Student: The target is an HTH hxlR-type domain-containing protein from the Patescibacteria group: MELKAGKHGCPIREVAELLSDTWTILIMRSLTEGPKRFCELDGWLGNISTRTLTLKLQVLIEKGLIEKRDDRLYEATEKGRGLKIIEKAMVKYSERYLIN

The starting nanobody, numbered sequentially along its chain, is: EVQLVESGGGLVQPGGSLRLSCAASGFDFDTYSMSWVRQAPGKGLEWIGRIYTLGKAFYNPSLKSLVTISRDNSKNTLYLQMNSLRAEDTATYYCARDGLFAGYGDYGNLNALAYWGQGTTVTVSS

This is the structural model for those sequences.
Amino acid sequence: MELKAGKHGCPIREVAELLSDTWTILIMRSLTEGPKRFCELDGWLGNISTRTLTLKLQVLIEKGLIEKRDDRLYEATEKGRGLKIIEKAMVKYSERYLIN
Amino acid sequence: EVQLVESGGGLVQPGGSLRLSCAASGFDFDTYSMSWVRQAPGKGLEWIGRIYTLGKAFYNPSLKSLVTISRDNSKNTLYLQMNSLRAEDTATYYCARDGLFAGYGDYGNLNALAYWGQGTTVTVSS
């Protein structure tokens, strides 16, 4: 009974691919505090074009990390909120090794 | 629902000291760096310093000898200790949460601050 090995046998690769661009974790960090409108996300992220933000949000919806609920509100799903453990590790690593 | 509430402002004599507090709620305080900013009457915003989650702080070089930033992550509270205060230190003092683009050595970039408190006013007058 070993039908799933090989295709998804590396959980590190799967998570690395999920987080393969910088915007994914930053958007998810912004949404852990509650739903946000596009303009709030755009203002928070600052250096992202509206076209790029639109495309990233569509990808995150496709991956099941966020959903678009009411008029223009984006919200993290349970799967998306699970990235918090990674976010916290990234912050601690950066502070210990990267801010010098 | 991010909230930042400053307190501890007031009237102080020149040469005096004052400690400001900033109570934070609505977010995971221990995962965000925090900044203090001030605005003197009729002047622009001046960044005071930033403190990272593990307590390492970086300061505006012109203010470094005046201020000390600390935090207590167990109480979700940010502090600003000010010493040897002068009339030019009269200002409204704000705490702010750093945004996602606040990098190393990028202190003073006010555009990276996403959430601001209401401010607390400090008046230094004899």

All structures and binding effects here are computed predictions, not measurements.

Does T31M+L100P improve binding, or is it a liability?

Tutor: It improves predicted binding and becomes the parent sequence. In CDR1, Met31 keeps threonine's contacts with target Arg29 and Lys88 and also reaches Glu87. In CDR3, Pro100 stays against target Arg29 and Trp44, trades Leu26 for Ser30, and adds a backbone hydrogen bond with Arg29. Either replacement could be responsible.

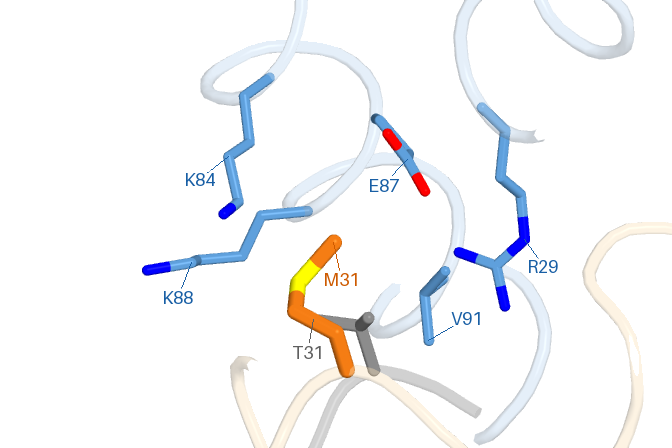
T31M (old side chain gray, new orange), with target residues including Arg29, Glu87 and Lys88 in blue. These views use one predicted model apiece and draw its polar contacts as dashes; the description keeps to bonds found in a majority of the models.

Student: With M31D+F101A, does the binder hold on any differently?

Tutor: Yes, its predicted hold is far weaker. Binder Phe101 lay against target Leu26, Trp44 and Leu45, and the mutant cannot be placed reliably. Alanine probably leaves that hydrophobic patch uncovered, while Asp31 may repel target Glu87.

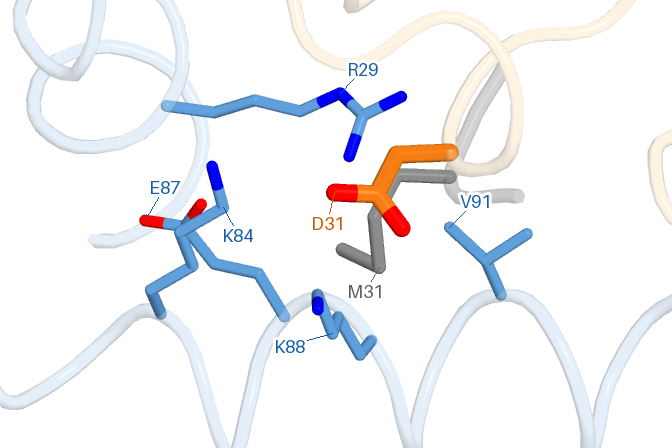
M31D, with target Arg29, Glu87 and Lys88.

Student: How would T53F+L54E change the interaction?

Tutor: It likely wouldn't, so the parent sequence stays. In CDR2, Phe53 gives up threonine's side-chain hydrogen bonds to target Lys92 and Glu95 but meets Val91, while Glu54 loses target Arg96. New backbone bonds from binder Gly55 and Lys56 to target Glu95 may help offset the losses.

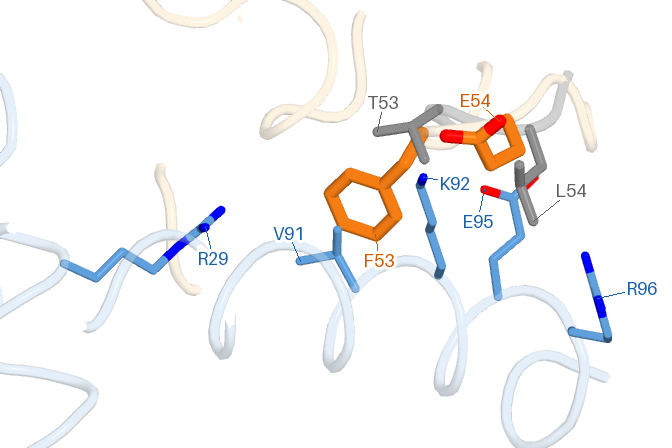
T53F+L54E, with target Val91, Lys92, Glu95 and Arg96.

Student: Is K56L an upgrade?

Tutor: No, a predicted downgrade, with no dependable binding geometry. Lys56 in CDR2 only grazed target Ile99, so its contacts don't explain this.

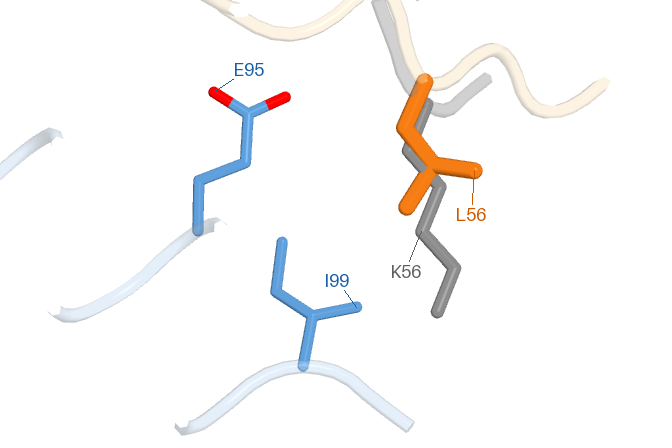
K56L, with target Glu95 and Ile99.

Student: Is F101E+A114E a gain, a loss or neutral?

Tutor: A large predicted loss, leaving the binder's placement uncertain. Both original CDR3 residues touched target Trp44, and binder Phe101 also covered target Leu26 and Leu45. Burying carboxylates there would probably strip away their water without supplying a countercharge.

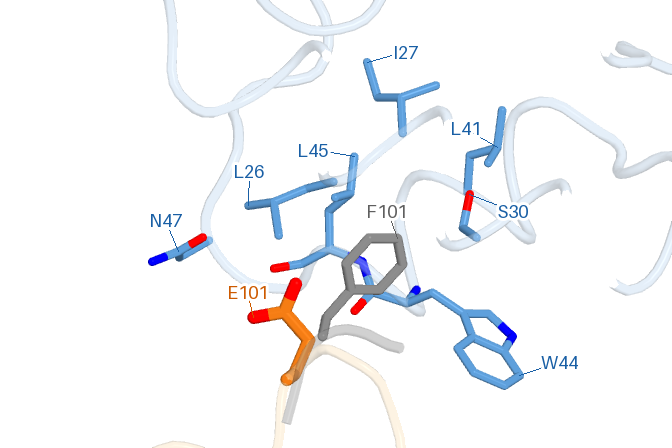
F101E laid onto the parent sequence's pose, with target Leu26, Trp44 and Leu45.

Student: Any binding benefit from Y52F+Y104L?

Tutor: Yes, a predicted benefit, and both replacements join the parent sequence. Phe52 in CDR2 still rests on target Glu95 and Ile99, suggesting the hydroxyl is dispensable. Leu104 in CDR3 keeps target Ser94 and Ile99 and adds Leu98, plausibly a better hydrophobic fit, though this mutant cannot separate the two effects.

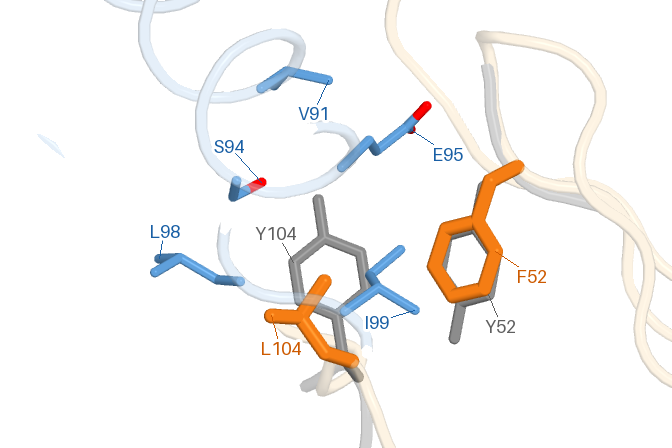
Y52F+Y104L, with target Ser94, Glu95, Leu98 and Ile99.

Student: Does P100F help binding, or is it a liability?

Tutor: It's a predicted liability. Phe100 touches target Ser30 and Trp44 but loses proline's packing and backbone hydrogen bond with Arg29. Proline's rigid ring may hold the loop in a shape that suits that bond.

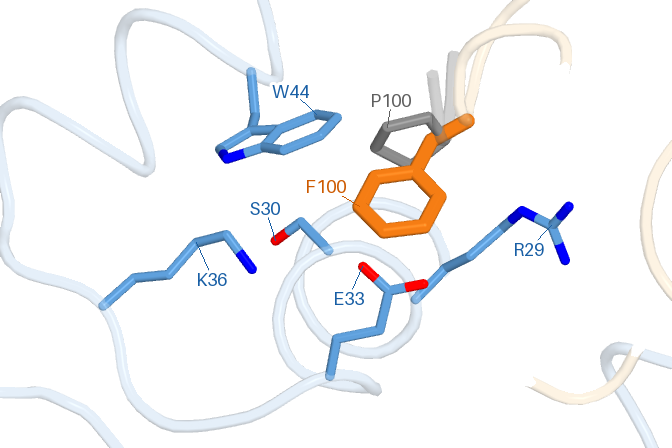
P100F, with target Arg29, Ser30 and Trp44.

Student: If we swap in D30W+Y32F, does the hold change?

Tutor: Yes, it is predicted to loosen greatly, and no convincing complex emerges. In CDR1, Asp30 made a salt bridge with target Lys88 and a backbone bond with Lys92, while binder Tyr32 leaned on target Arg29. Exchanging the paired charge for a bulky ring is a plausible cause, but the lost hydroxyl may matter too.

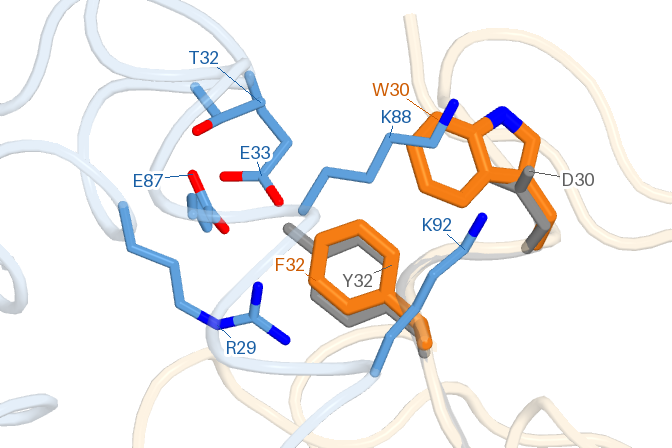
D30W+Y32F, with target Arg29, Glu33, Lys88 and Lys92.

Student: How would M31K+Y107I affect the interaction?

Tutor: It is expected to weaken it sharply. Binder Met31 sat against target Arg29, Glu87 and Lys88, whereas Tyr107 in CDR3 only brushed target Ile99. Lysine may be unwelcome among those mostly positive neighbors, although the mutant's structure is too uncertain to tell.

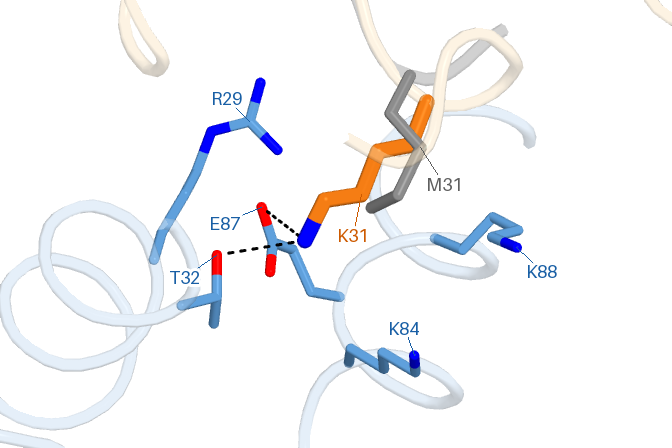
M31K, with target Arg29, Lys84, Glu87 and Lys88.

Student: Is L54V+G99S an upgrade?

Tutor: Yes, a predicted upgrade, and the new parent sequence. Val54 keeps leucine's contact with target Lys92 and backbone bond with Glu95, and now nestles against Glu95 and Arg96. In CDR3, Gly99 skimmed target Trp44, and Ser99 has no lasting contact. Binder Asp28 and Asp30 gain salt bridges with target Lys88 and Lys92 respectively, so some benefit may be indirect.

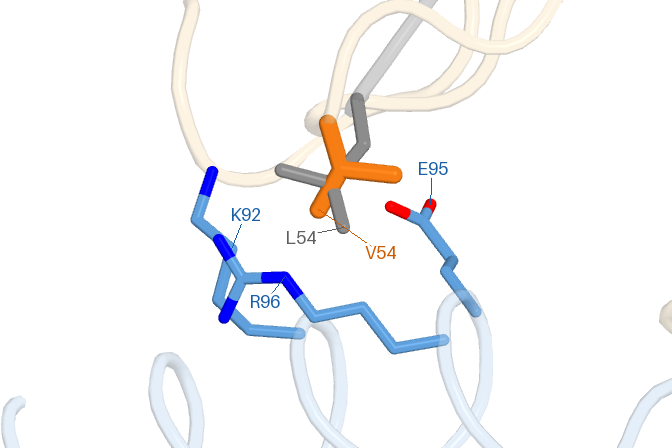
L54V, with target Lys92, Glu95 and Arg96.

Student: Would you label M31L+L104Y gain, loss or neutral?

Tutor: Loss, by prediction. Leu31 keeps most of methionine's contacts but misses target Lys84. Tyr104 retains only target Ile99, giving up Ser94, Glu95 and Leu98. Flexible methionine and compact leucine seem to fit their respective sites better.

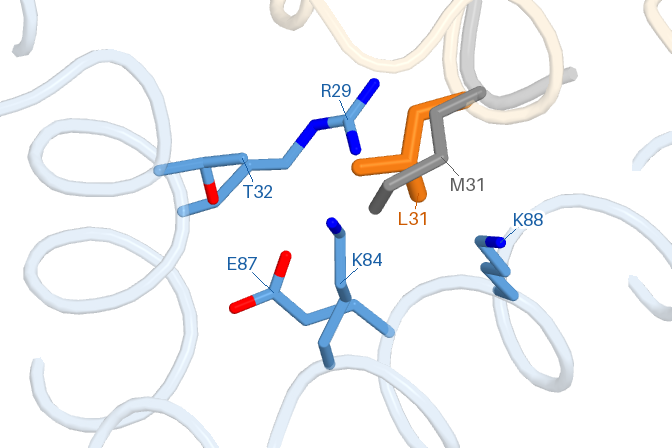
M31L, with target Arg29, Lys84, Glu87 and Lys88.

Student: Any benefit from R97E+L104N?

Tutor: None; it's a computed liability. Arg97 in CDR3 formed a salt bridge with target Glu33, and glutamate puts like charges together instead. Polar Asn104 hardly engages target Ser94, Leu98 and Ile99, which leucine covered. Both replacements may contribute.

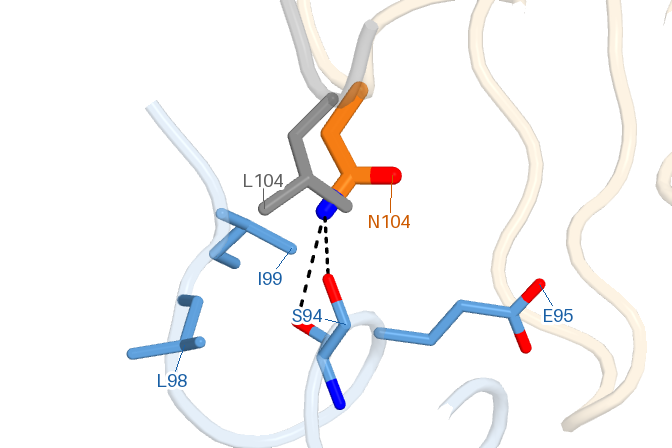
L104N, with target Ser94, Leu98 and Ile99.

Student: Does D28T+F101V improve binding, or hurt it?

Tutor: It hurts predicted binding. Thr28 in CDR1 hydrogen-bonds to target Lys84 but lacks aspartate's salt bridges with Lys84 and Lys88. Val101 keeps target Trp44 and loses Leu26 and Leu45, suggesting that this patch needs size as well as hydrophobicity.

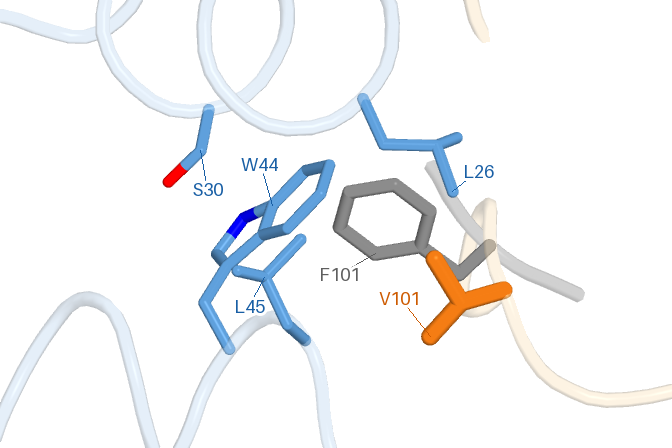
F101V, with target Leu26, Trp44 and Leu45.

Student: Does the binder hold on differently with D30W+T53S?

Tutor: Yes, far more weakly in the prediction, with no settled placement. Binder Asp30 paired with target Lys88 and Lys92, and binder Thr53 hydrogen-bonded to target Lys92 and Glu95. Serine keeps a hydroxyl, and both mutants containing D30W fare badly, so suspicion falls on tryptophan, though it isn't tested alone.

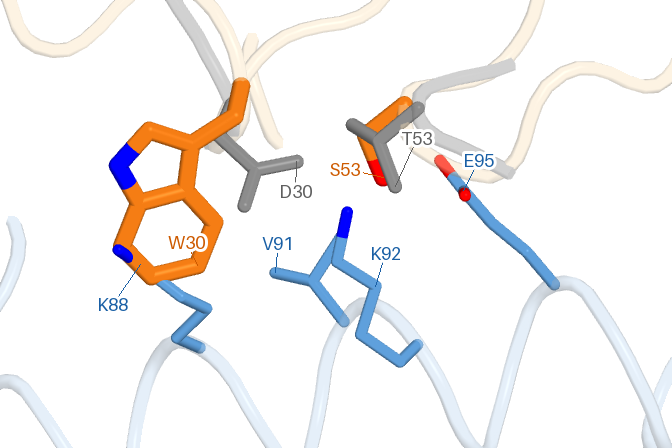
D30W+T53S laid onto the parent sequence's pose, with target Lys88, Lys92 and Glu95.

Student: How would K56N change the interaction?

Tutor: It is predicted to weaken it greatly. Lysine's faint contact with target Ile99 becomes an equally faint one with Glu95. Elsewhere, binder Asp30 loses its salt bridge with target Lys92, and binder Leu104 slips off target Ser94 and Glu95. The local contacts don't account for so large an effect.

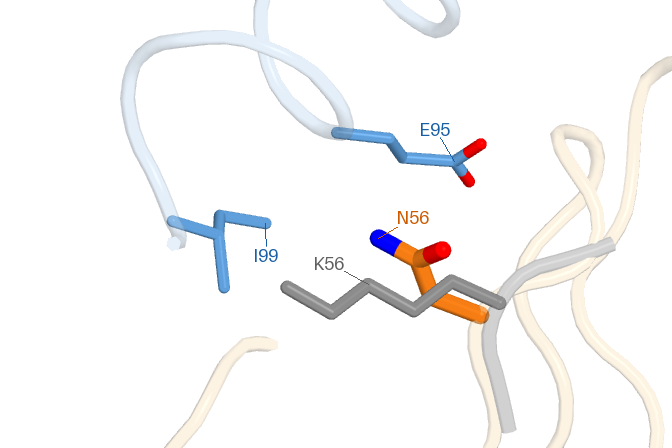
K56N, with target Glu95 and Ile99.

Student: Is D98N an upgrade?

Tutor: Yes, a predicted upgrade, and it is carried forward. Neither aspartate nor asparagine at this CDR3 position touches the target consistently. However, binder Lys56 now hydrogen-bonds to the backbone of target Glu95 and Arg96, and binder Phe58 meets target Ile99, while binder Leu104 loses target Glu95. Removing the charge may subtly reposition the loops.

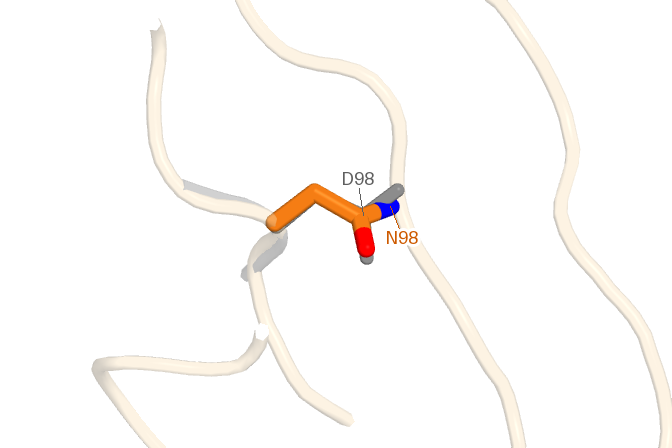
D98N, with no target residue close enough to be drawn.

Student: Which design comes out best overall?

Tutor: The one carrying T31M+Y52F+L54V+D98N+G99S+L100P+Y104L. It is predicted to bind far better than the start, with a confidently modelled interface: EVQLVESGGGLVQPGGSLRLSCAASGFDFDMYSMSWVRQAPGKGLEWIGRIFTVGKAFYNPSLKSLVTISRDNSKNTLYLQMNSLRAEDTATYYCARNSPFAGLGDYGNLNALAYWGQGTTVTVSS

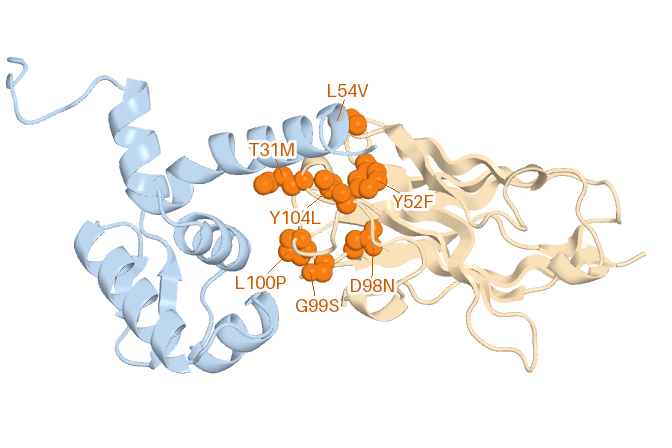
The final complex, with the target pale blue, the binder pale orange and side chains that differ from the start as orange spheres.

Student: So what does this target want from a binder?

Tutor: The predictions favor matched charges alongside well-covered hydrophobic patches. Acidic binder Asp28 and Asp30 pair with target Lys84, Lys88 and Lys92, and basic binder Arg97 with target Glu33. Binder position 31 suits a flexible, uncharged methionine.

Target Leu26, Trp44 and Leu45 favor a large nonpolar group like binder Phe101, with Pro100 beside it. Target Leu98 and Ile99 suit binder Leu104. Around target Glu95, the binder uses nonpolar Phe52 and Val54 and hydrogen-bonding Thr53, though positions 53 and 54 tolerate some change. Binder Lys56 and Asn98 are also favored, which their initial contacts would not suggest.

The mutants predicted to fare worse warn against charging binder position 31, shrinking or charging 101, making 104 polar, replacing Pro100 or Lys56, or breaking the salt bridges. Apart from positions 56 and 100, those warnings rest on paired replacements, so individual blame remains an inference.